# Nanobody design review: phage tail component protein

Target, a phage tail component protein: MTKILEGQVLVNGIDIWKEYGVFLTEEKKGGRENLNAILTPSKAKEHVGVDIREHNGKKYSQVLSPANVERDITLHFALYAATREVWLQKYMAFIRFLKAGDKGWLTVKFRELNLSVKVFFLDCSSYRSLTYLWKEGVQASSFKVKFREPNPIL

Starting nanobody (VHH), numbered sequentially along the chain: QLQLVESGGGLVQAGGSLRLSCTASGFTGIMGWFRQGPGKEREFVASISGSGTNKYYADSVKGRFTISRDNAKNTLYLQMNSLKSEDTAVYYCATQQIATKYWYDESKYEYWGKGTRVTVSS

The predicted pose of the binder on its target:
């Protein structure tokens, strides 16, 4: 389990599994919330066209430079720890890590996609404990973190 | 709150070996050893990632010192071999709970132990 998760998600070069016990999860079995959030393209900015009375429709430049509207990305995480006390300490440290960033900025790299996004932290919500019903002495929880990518690459 | 306690320092002959330990009272992310010799600035010795898989060393100790950790015991170790007189220092254990890629930069370490003295005699 641990080797499969190593290097899967890096934030500012930090392996969040190795340092915080954090990994991407889905809200329900078989869900693709994280993949959809990462791969859904941002909206394109509208190109400028001009109406010319003698021409049909609008005239646009022969070279159209694409640009993107900013987007929000909500990722679903789980955090895994040996005890509830360690779990809470890791959770608080991970949230402080995301809020601090590198002068507030976060570069999030997804190994499986070979994709990096530059974002900042907005919000954390939907905390839910996952383990007290299933695994004695092991703590896991899920939560959502909302990020903003002001200059999207997709 | 988080306490780091070093042990294992002492007097040792040049060429000898010594093992330092550091026990933590709570979560420790990246951990490191720093040292301050007589009349010198504190300097980086070694660091290790939270999982223990990545290890880094100052050039002056590479090949002679080995950092390790036992997360079940919440304990950090420094095995020091082939000790030299210039290794004489107070050795400090430190941690970054909020991890950064600057594993060598003491200003990024949030919590520190009080140190353990190592003296290497000729």
């Amino acid at each position: 389990m641990t080797k499969i998760l190593e290097g899967q998600v890096l934030v500012n070069g930090i392996d969040i599994w190795k340092e915080y016990g954090v990994f991407l999860t889905e809200e329900k079995k078989g869900g693709r919330e994280n993949l959809n959030a990462i791969l859904t393209p941002s909206k394109a900015k509208e190109h400028v066209g001009v109406d010319i009375r003698e021409h049909n429709g609008k005239k646009y430049s022969q070279v159209l430079s694409p640009a993107n509207v900013e987007r929000d990305i909500t990722l679903h995480f789980a955090l895994y720890a040996a005890t509830r006390e360690v779990w809470l300490q890791k959770y608080m440290a991970f949230i402080r890590f995301l809020k601090a960033g590198d002068k507030g900025w976060l570069t999030v790299k997804f190994r499986e996609l070979n994709l990096s996004v530059k974002v900042f932290f907005l919000d954390c919500s939907s905390y839910r404990s996952l383990t007290y019903l299933w695994k004695e002495g092991v703590q896991a929880s899920s939560f959502k973190v909302k990020f903003r990518e002001p200059n999207p690459i997709l | 709150q988080l306490q780091l306690v070093e042990s294992g320092g002492g007097l040792v002959q040049a060429g000898g070996s010594l093992r330092l330990s550091c026990t933590a009272s709570g979560f420790t992310g990246i951990m490191g050893w720093f040292r301050q010799g007589p009349g010198k600035e504190r300097e980086f010795v070694a660091s290790i990632s939270g999982s223990g898989t990545n290890k880094y060393y100052a050039d002056s100790v590479k090949g002679r010192f080995t950092i390790s950790r036992d997360n079940a015991k919440n304990t950090l170790y420094l095995q020091m071999n082939s000790l030299k007189s210039e290794d004489t220092a107070v050795y400090y254990c430190a941690t970054q709970q909020i991890a950064t890629k600057y594993w060598y930069d003491e200003s990024k370490y949030e919590y520190w132990g009080k140190g353990t003295r190592v003296t290497v005699s000729s």

All structures and binding outcomes here are computed predictions, with no affinity measurements behind them.

## 1. G29V and A99P

In the starting nanobody, Gly29 grazes target Glu19, while Ala99 rests against target Ile14, Glu19 and Tyr20 and makes a backbone hydrogen bond to Tyr20. Predicted affinity falls sharply, and the start remains the current lead. No reliable complex emerges. Proline lacks an amide hydrogen and could disrupt the backbone bond, though valine may share the blame.

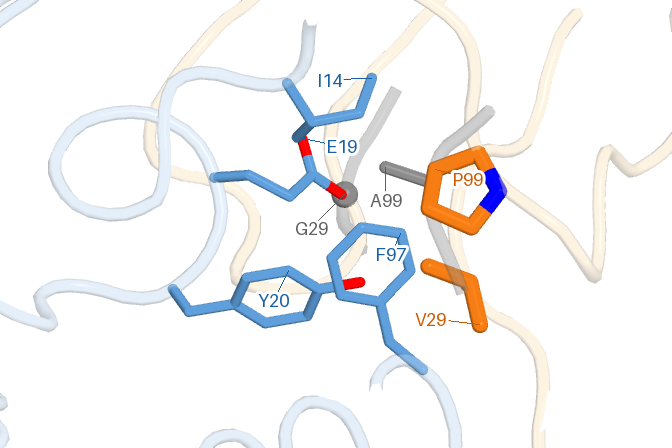
A99P and G29V, with old side chains in gray, new ones in orange, and target Ile14, Glu19, Tyr20 and Phe97 in blue. The close-ups each come from a single predicted structure, whose polar contacts are dashed; the description keeps to bonds found in a majority of the models.

## 2. A99I

This design changes only Ala99, which sits against target Ile14, Glu19 and Tyr20. The predicted effect is negative. The nanobody cannot be placed with confidence, suggesting that a site suited to a methyl group has little room for a branched side chain.

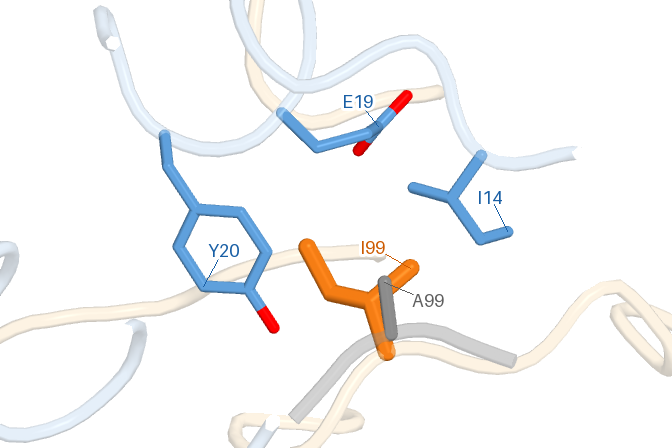
A99I beside target Ile14, Glu19 and Tyr20.

## 3. F27E

The nanobody's Phe27 lies against target Tyr20, Gln89, Lys90 and Ala93, with a backbone hydrogen bond to Gln89. With glutamate here, predicted affinity falls steeply. No convincing binding mode remains, probably because a carboxylate is costly to bury and cannot replace the ring's broad nonpolar surface.

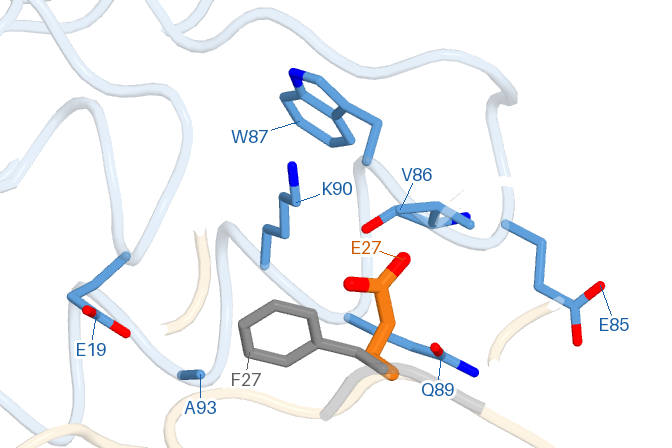
F27E overlaid on the earlier pose, near target Gln89, Lys90 and Ala93.

## 4. T100S and Y102T

In the nanobody, Thr100 only brushes target Ile14, and Tyr102 has no consistent partner. Predicted affinity rises, and this design becomes the current lead. Ser100 and Thr102 contact the target no more than their predecessors do, but Lys101 between them now settles against target Gly13. A small loop adjustment may be responsible, and neither replacement can be credited alone.

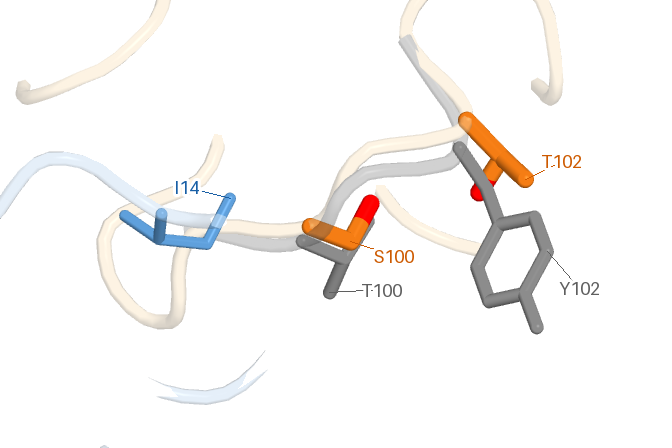
T100S and Y102T with target Ile14.

## 5. I30L and I98V

The current lead's Ile30 leans on target Glu19, and its Ile98 fits against target Arg96, Phe97 and Ala100. The pair has a strongly negative predicted effect. There is no dependable complex to inspect. Valine may cover the target helix less fully, or leucine's different branching may disturb its own loop.

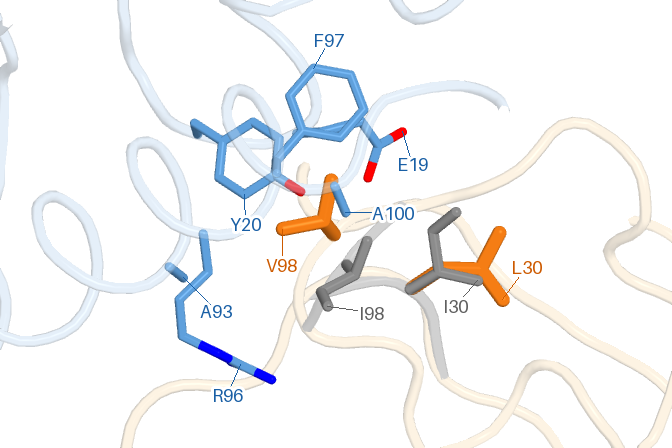
I98V and I30L overlaid on the earlier pose, with target Glu19, Arg96, Phe97 and Ala100.

## 6. G26H and E110K

The nanobody's Gly26 skims target Gln89, while its Glu110 forms a salt bridge with target Arg96. Predicted affinity falls a long way, and the bound arrangement becomes uncertain. Lysine would turn attraction to Arg96 into repulsion, although histidine could also strain a loop that may rely on glycine's flexibility.

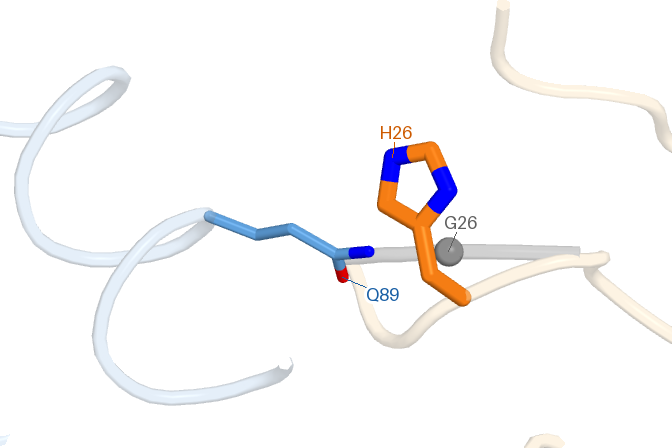
G26H overlaid on the earlier pose, beside target Gln89.

## 7. G29S and S100T

Both nanobody residues make only marginal contact, Gly29 with target Glu19 and Ser100 with target Ile14. The predicted effect is positive, and both replacements pass into the current lead. Ser29 hydrogen-bonds to Glu19, while neighboring Ile30 eases away from that residue. The restored Thr100 still only brushes Ile14. A small hydroxyl donor meeting a carboxylate is a plausible explanation, though G29S is not tested alone.

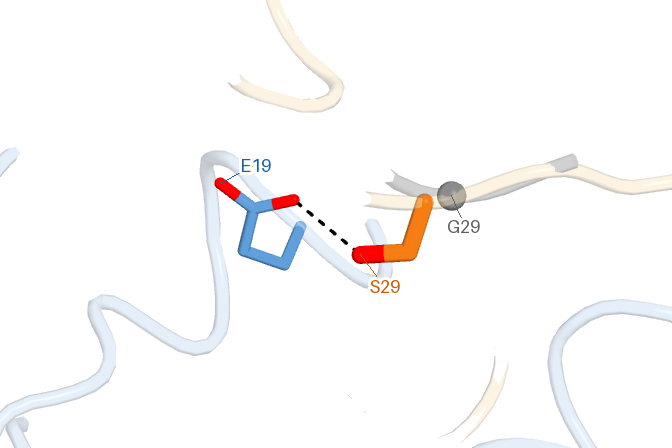
G29S beside target Glu19.

## 8. G26R

Arginine replaces Gly26, which lies at the fringe of target Gln89. The result is a large fall in predicted affinity. Arg26 comes close to target Arg96, and the nanobody loses Gln97's hydrogen bond to that arginine and Ala99's packing against target Tyr20. New contacts from Ser29 to target Tyr20 and from Ser51 to the target's Lys18 backbone do not compensate. Charge repulsion is a likely cause, perhaps compounded by the loss of glycine.

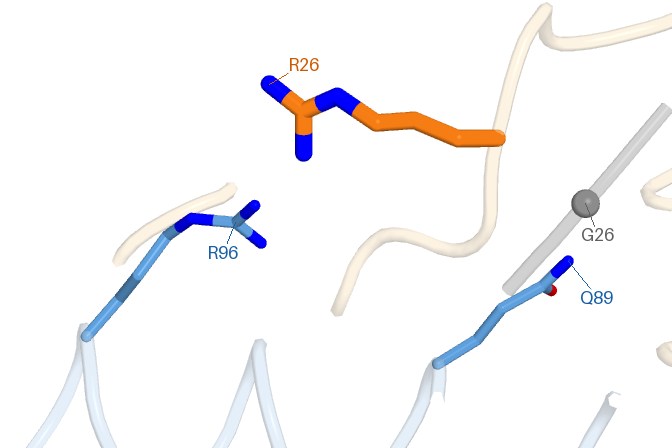
G26R with target Gln89 and Arg96.

## 9. I30Y and I98V

The nanobody's Ile30 now scarcely reaches target Glu19, while Ile98 still covers target Arg96, Phe97 and Ala100. Predicted affinity falls heavily, with no trustworthy placement on the target. Valine is shared with design 5, which makes it a suspect, but the bulky tyrosine could be disruptive too.

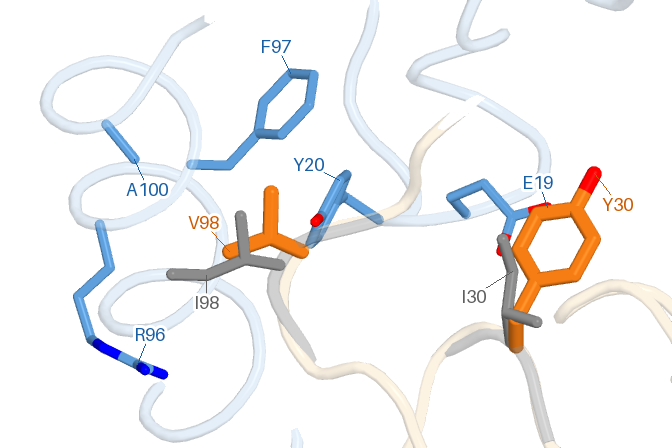
I98V and I30Y overlaid on the earlier pose, with target Glu19, Tyr20, Arg96, Phe97 and Ala100.

## 10. G50T and I98V

The backbone of Gly50 hydrogen-bonds to target Glu19, and Ile98 contacts target Arg96, Phe97 and Ala100. The predicted effect is strongly negative. Val98 keeps the same partners, and Thr50 retains the backbone bond while adding packing and a hydrogen bond to Glu19. However, Ser29, Ser51 and Gln97 lose their bonds to target Glu19, Lys18 and Arg96, respectively. Threonine may crowd this polar network, or the shorter valine may shift how the nanobody sits.

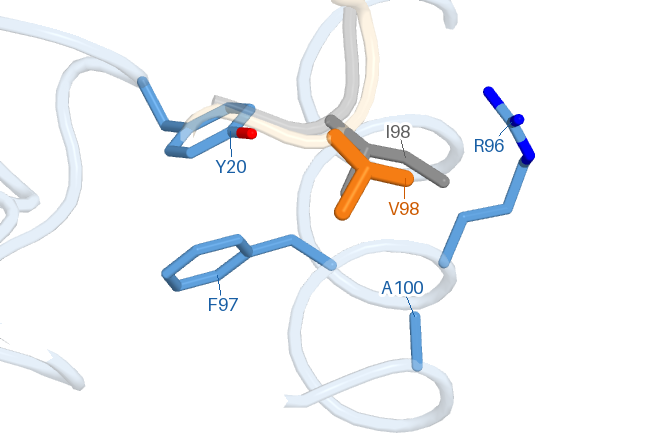
I98V with target Tyr20, Arg96, Phe97 and Ala100.

## 11. K101I and E110Q

In the current lead, Lys101 rests on target Gly13 and Glu110 pairs with target Arg96. Predicted affinity falls markedly. The complex is poorly defined, so the cause is uncertain: neutral glutamine cannot preserve the salt bridge, and branched isoleucine may fit less well than flexible lysine.

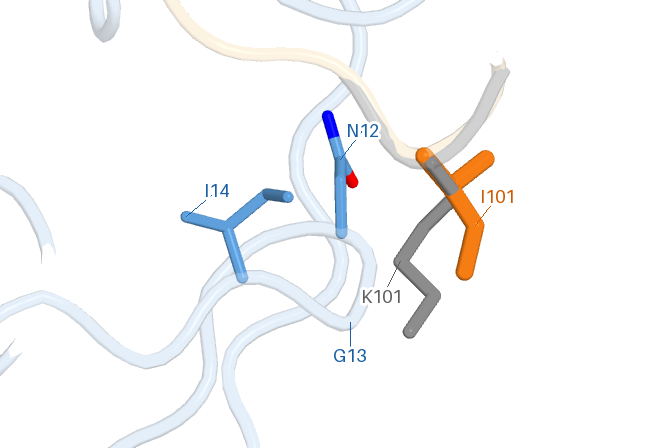
K101I overlaid on the earlier pose, beside target Asn12, Gly13 and Ile14.

## 12. G26R and S51H

The nanobody's Gly26 lightly touches target Gln89, while Ser51 lies against target Lys18 and shares a backbone-to-backbone hydrogen bond with it. The predicted effect is negative, though less severe than for G26R alone. His51 contacts target Trp17, Lys18, Gly21 and Tyr80, pairs its backbone with those of target Lys18 and Glu19, and hydrogen-bonds to target Lys90. Arg26 again approaches target Arg96, however, and Ser29 and Gln97 lose their hydrogen bonds to the target. Histidine's wider contacts appear to offset part of arginine's cost, but its value alone is untested.

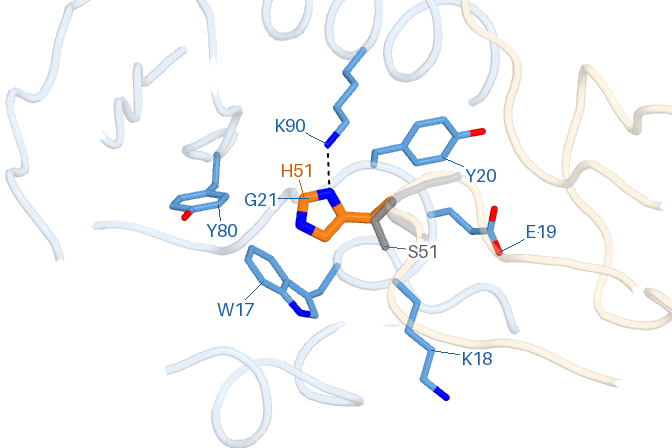
S51H with the old nanobody overlaid on the new pose, among target Trp17, Lys18, Glu19, Gly21, Tyr80 and Lys90.

## 13. S29N and A99T

The nanobody's Ser29 hydrogen-bonds to target Glu19, and Ala99 nestles against target Ile14 and Tyr20, with its backbone bonded to the latter. A steep fall in predicted affinity follows, and no clear binding mode is found. Threonine may overfill the alanine site, as isoleucine seems to, while asparagine may not reproduce serine's bonding geometry.

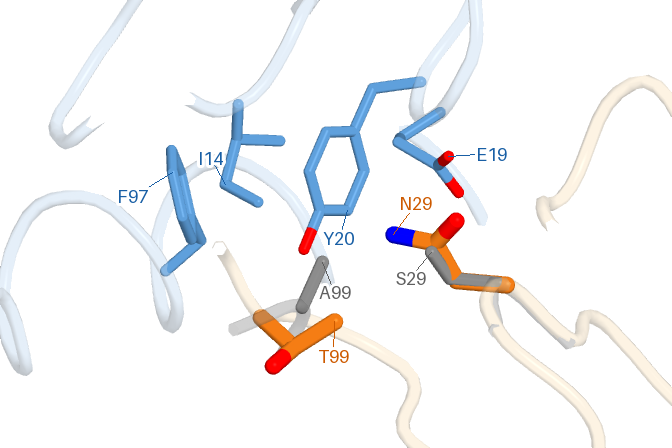
A99T and S29N overlaid on the earlier pose, with target Ile14, Glu19, Tyr20 and Phe97.

## 14. S49N

Asparagine replaces Ser49, which only just reaches target Glu19. Predicted affinity rises, making this design the current lead. Asn49 hydrogen-bonds to Glu19 with no contacts lost elsewhere. Its longer side chain probably brings a donor within range of the carboxylate.

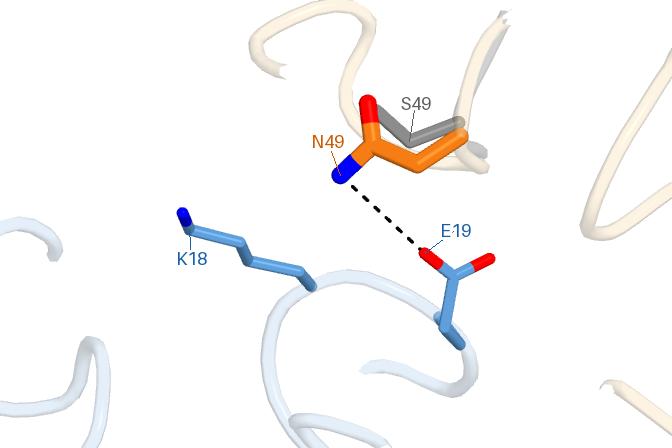
S49N beside target Lys18 and Glu19.

## 15. T53S

The nanobody's Thr53 hydrogen-bonds to target Lys18. With serine, predicted affinity is essentially unchanged, and the current lead keeps threonine. Ser53 makes the same bond, suggesting that threonine's methyl group contributes little.

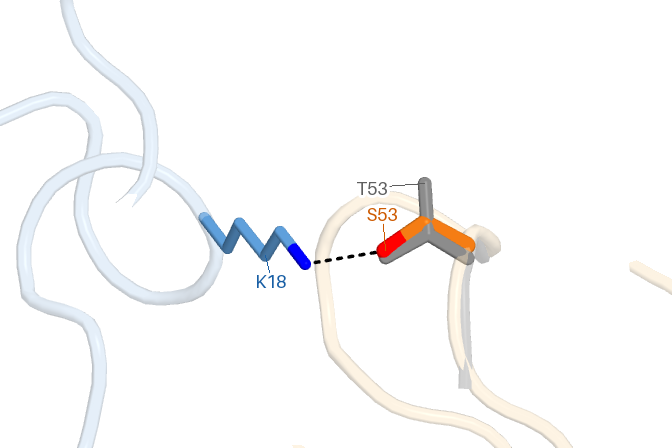
T53S beside target Lys18.

## 16. S51E and N54Q

Both nanobody residues engage target Lys18, Ser51 through packing and a backbone bond, and Asn54 through a hydrogen bond. Together the replacements have a negative predicted effect. Glu51 still touches Lys18 but loses the backbone bond and sits near target Glu6, while Gln54 finds no stable partner. The bonds from Asn49 to target Glu19 and from Thr53 to Lys18 also disappear. Repulsion between the glutamates, glutamine's extra length, or both may displace the loop.

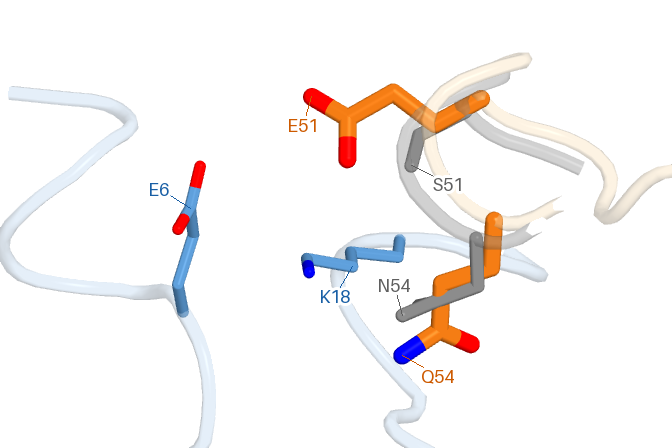
S51E and N54Q with target Glu6 and Lys18.

## The best design and what the target favors

Design 14 is the best of the series, differing from the start by G29S, S49N and Y102T. Its predicted affinity is much higher than the start's, and its interface is modelled with moderate confidence.

Final sequence: QLQLVESGGGLVQAGGSLRLSCTASGFTSIMGWFRQGPGKEREFVASINGSGTNKYYADSVKGRFTISRDNAKNTLYLQMNSLKSEDTAVYYCATQQIATKTWYDESKYEYWGKGTRVTVSS

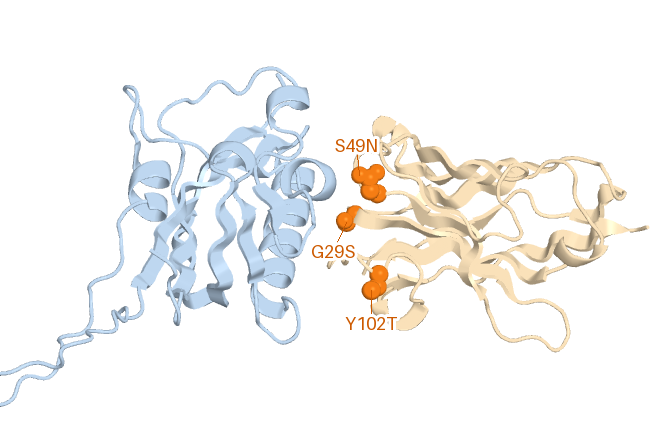
The final complex, with the target in pale blue, the nanobody in pale orange and the side chains that differ from the start as orange spheres.

The predictions favor a closely fitted nonpolar center on the nanobody: an aromatic ring at 27 against target Tyr20 and the helix around Ala93, isoleucine at 98 against target Arg96, Phe97 and Ala100, and a small alanine at 99 beside target Ile14 and Tyr20.

Around it, they favor short, neutral hydrogen-bonding residues. Ser29, Asn49 and the Gly50 backbone engage target Glu19, while Ser51, Asn54 and either threonine or serine at 53 engage target Lys18. Gln97 and a negatively charged Glu110 complement target Arg96, and Lys101 rests on target Gly13.

The clearest things to avoid in the nanobody are arginine at 26, glutamate at 27 and added bulk at 99. On the weaker evidence of paired replacements, the predictions also argue against shortening Ile98, enlarging Gly50, removing the negative charge at 110, or placing an acid at 51 near target Glu6.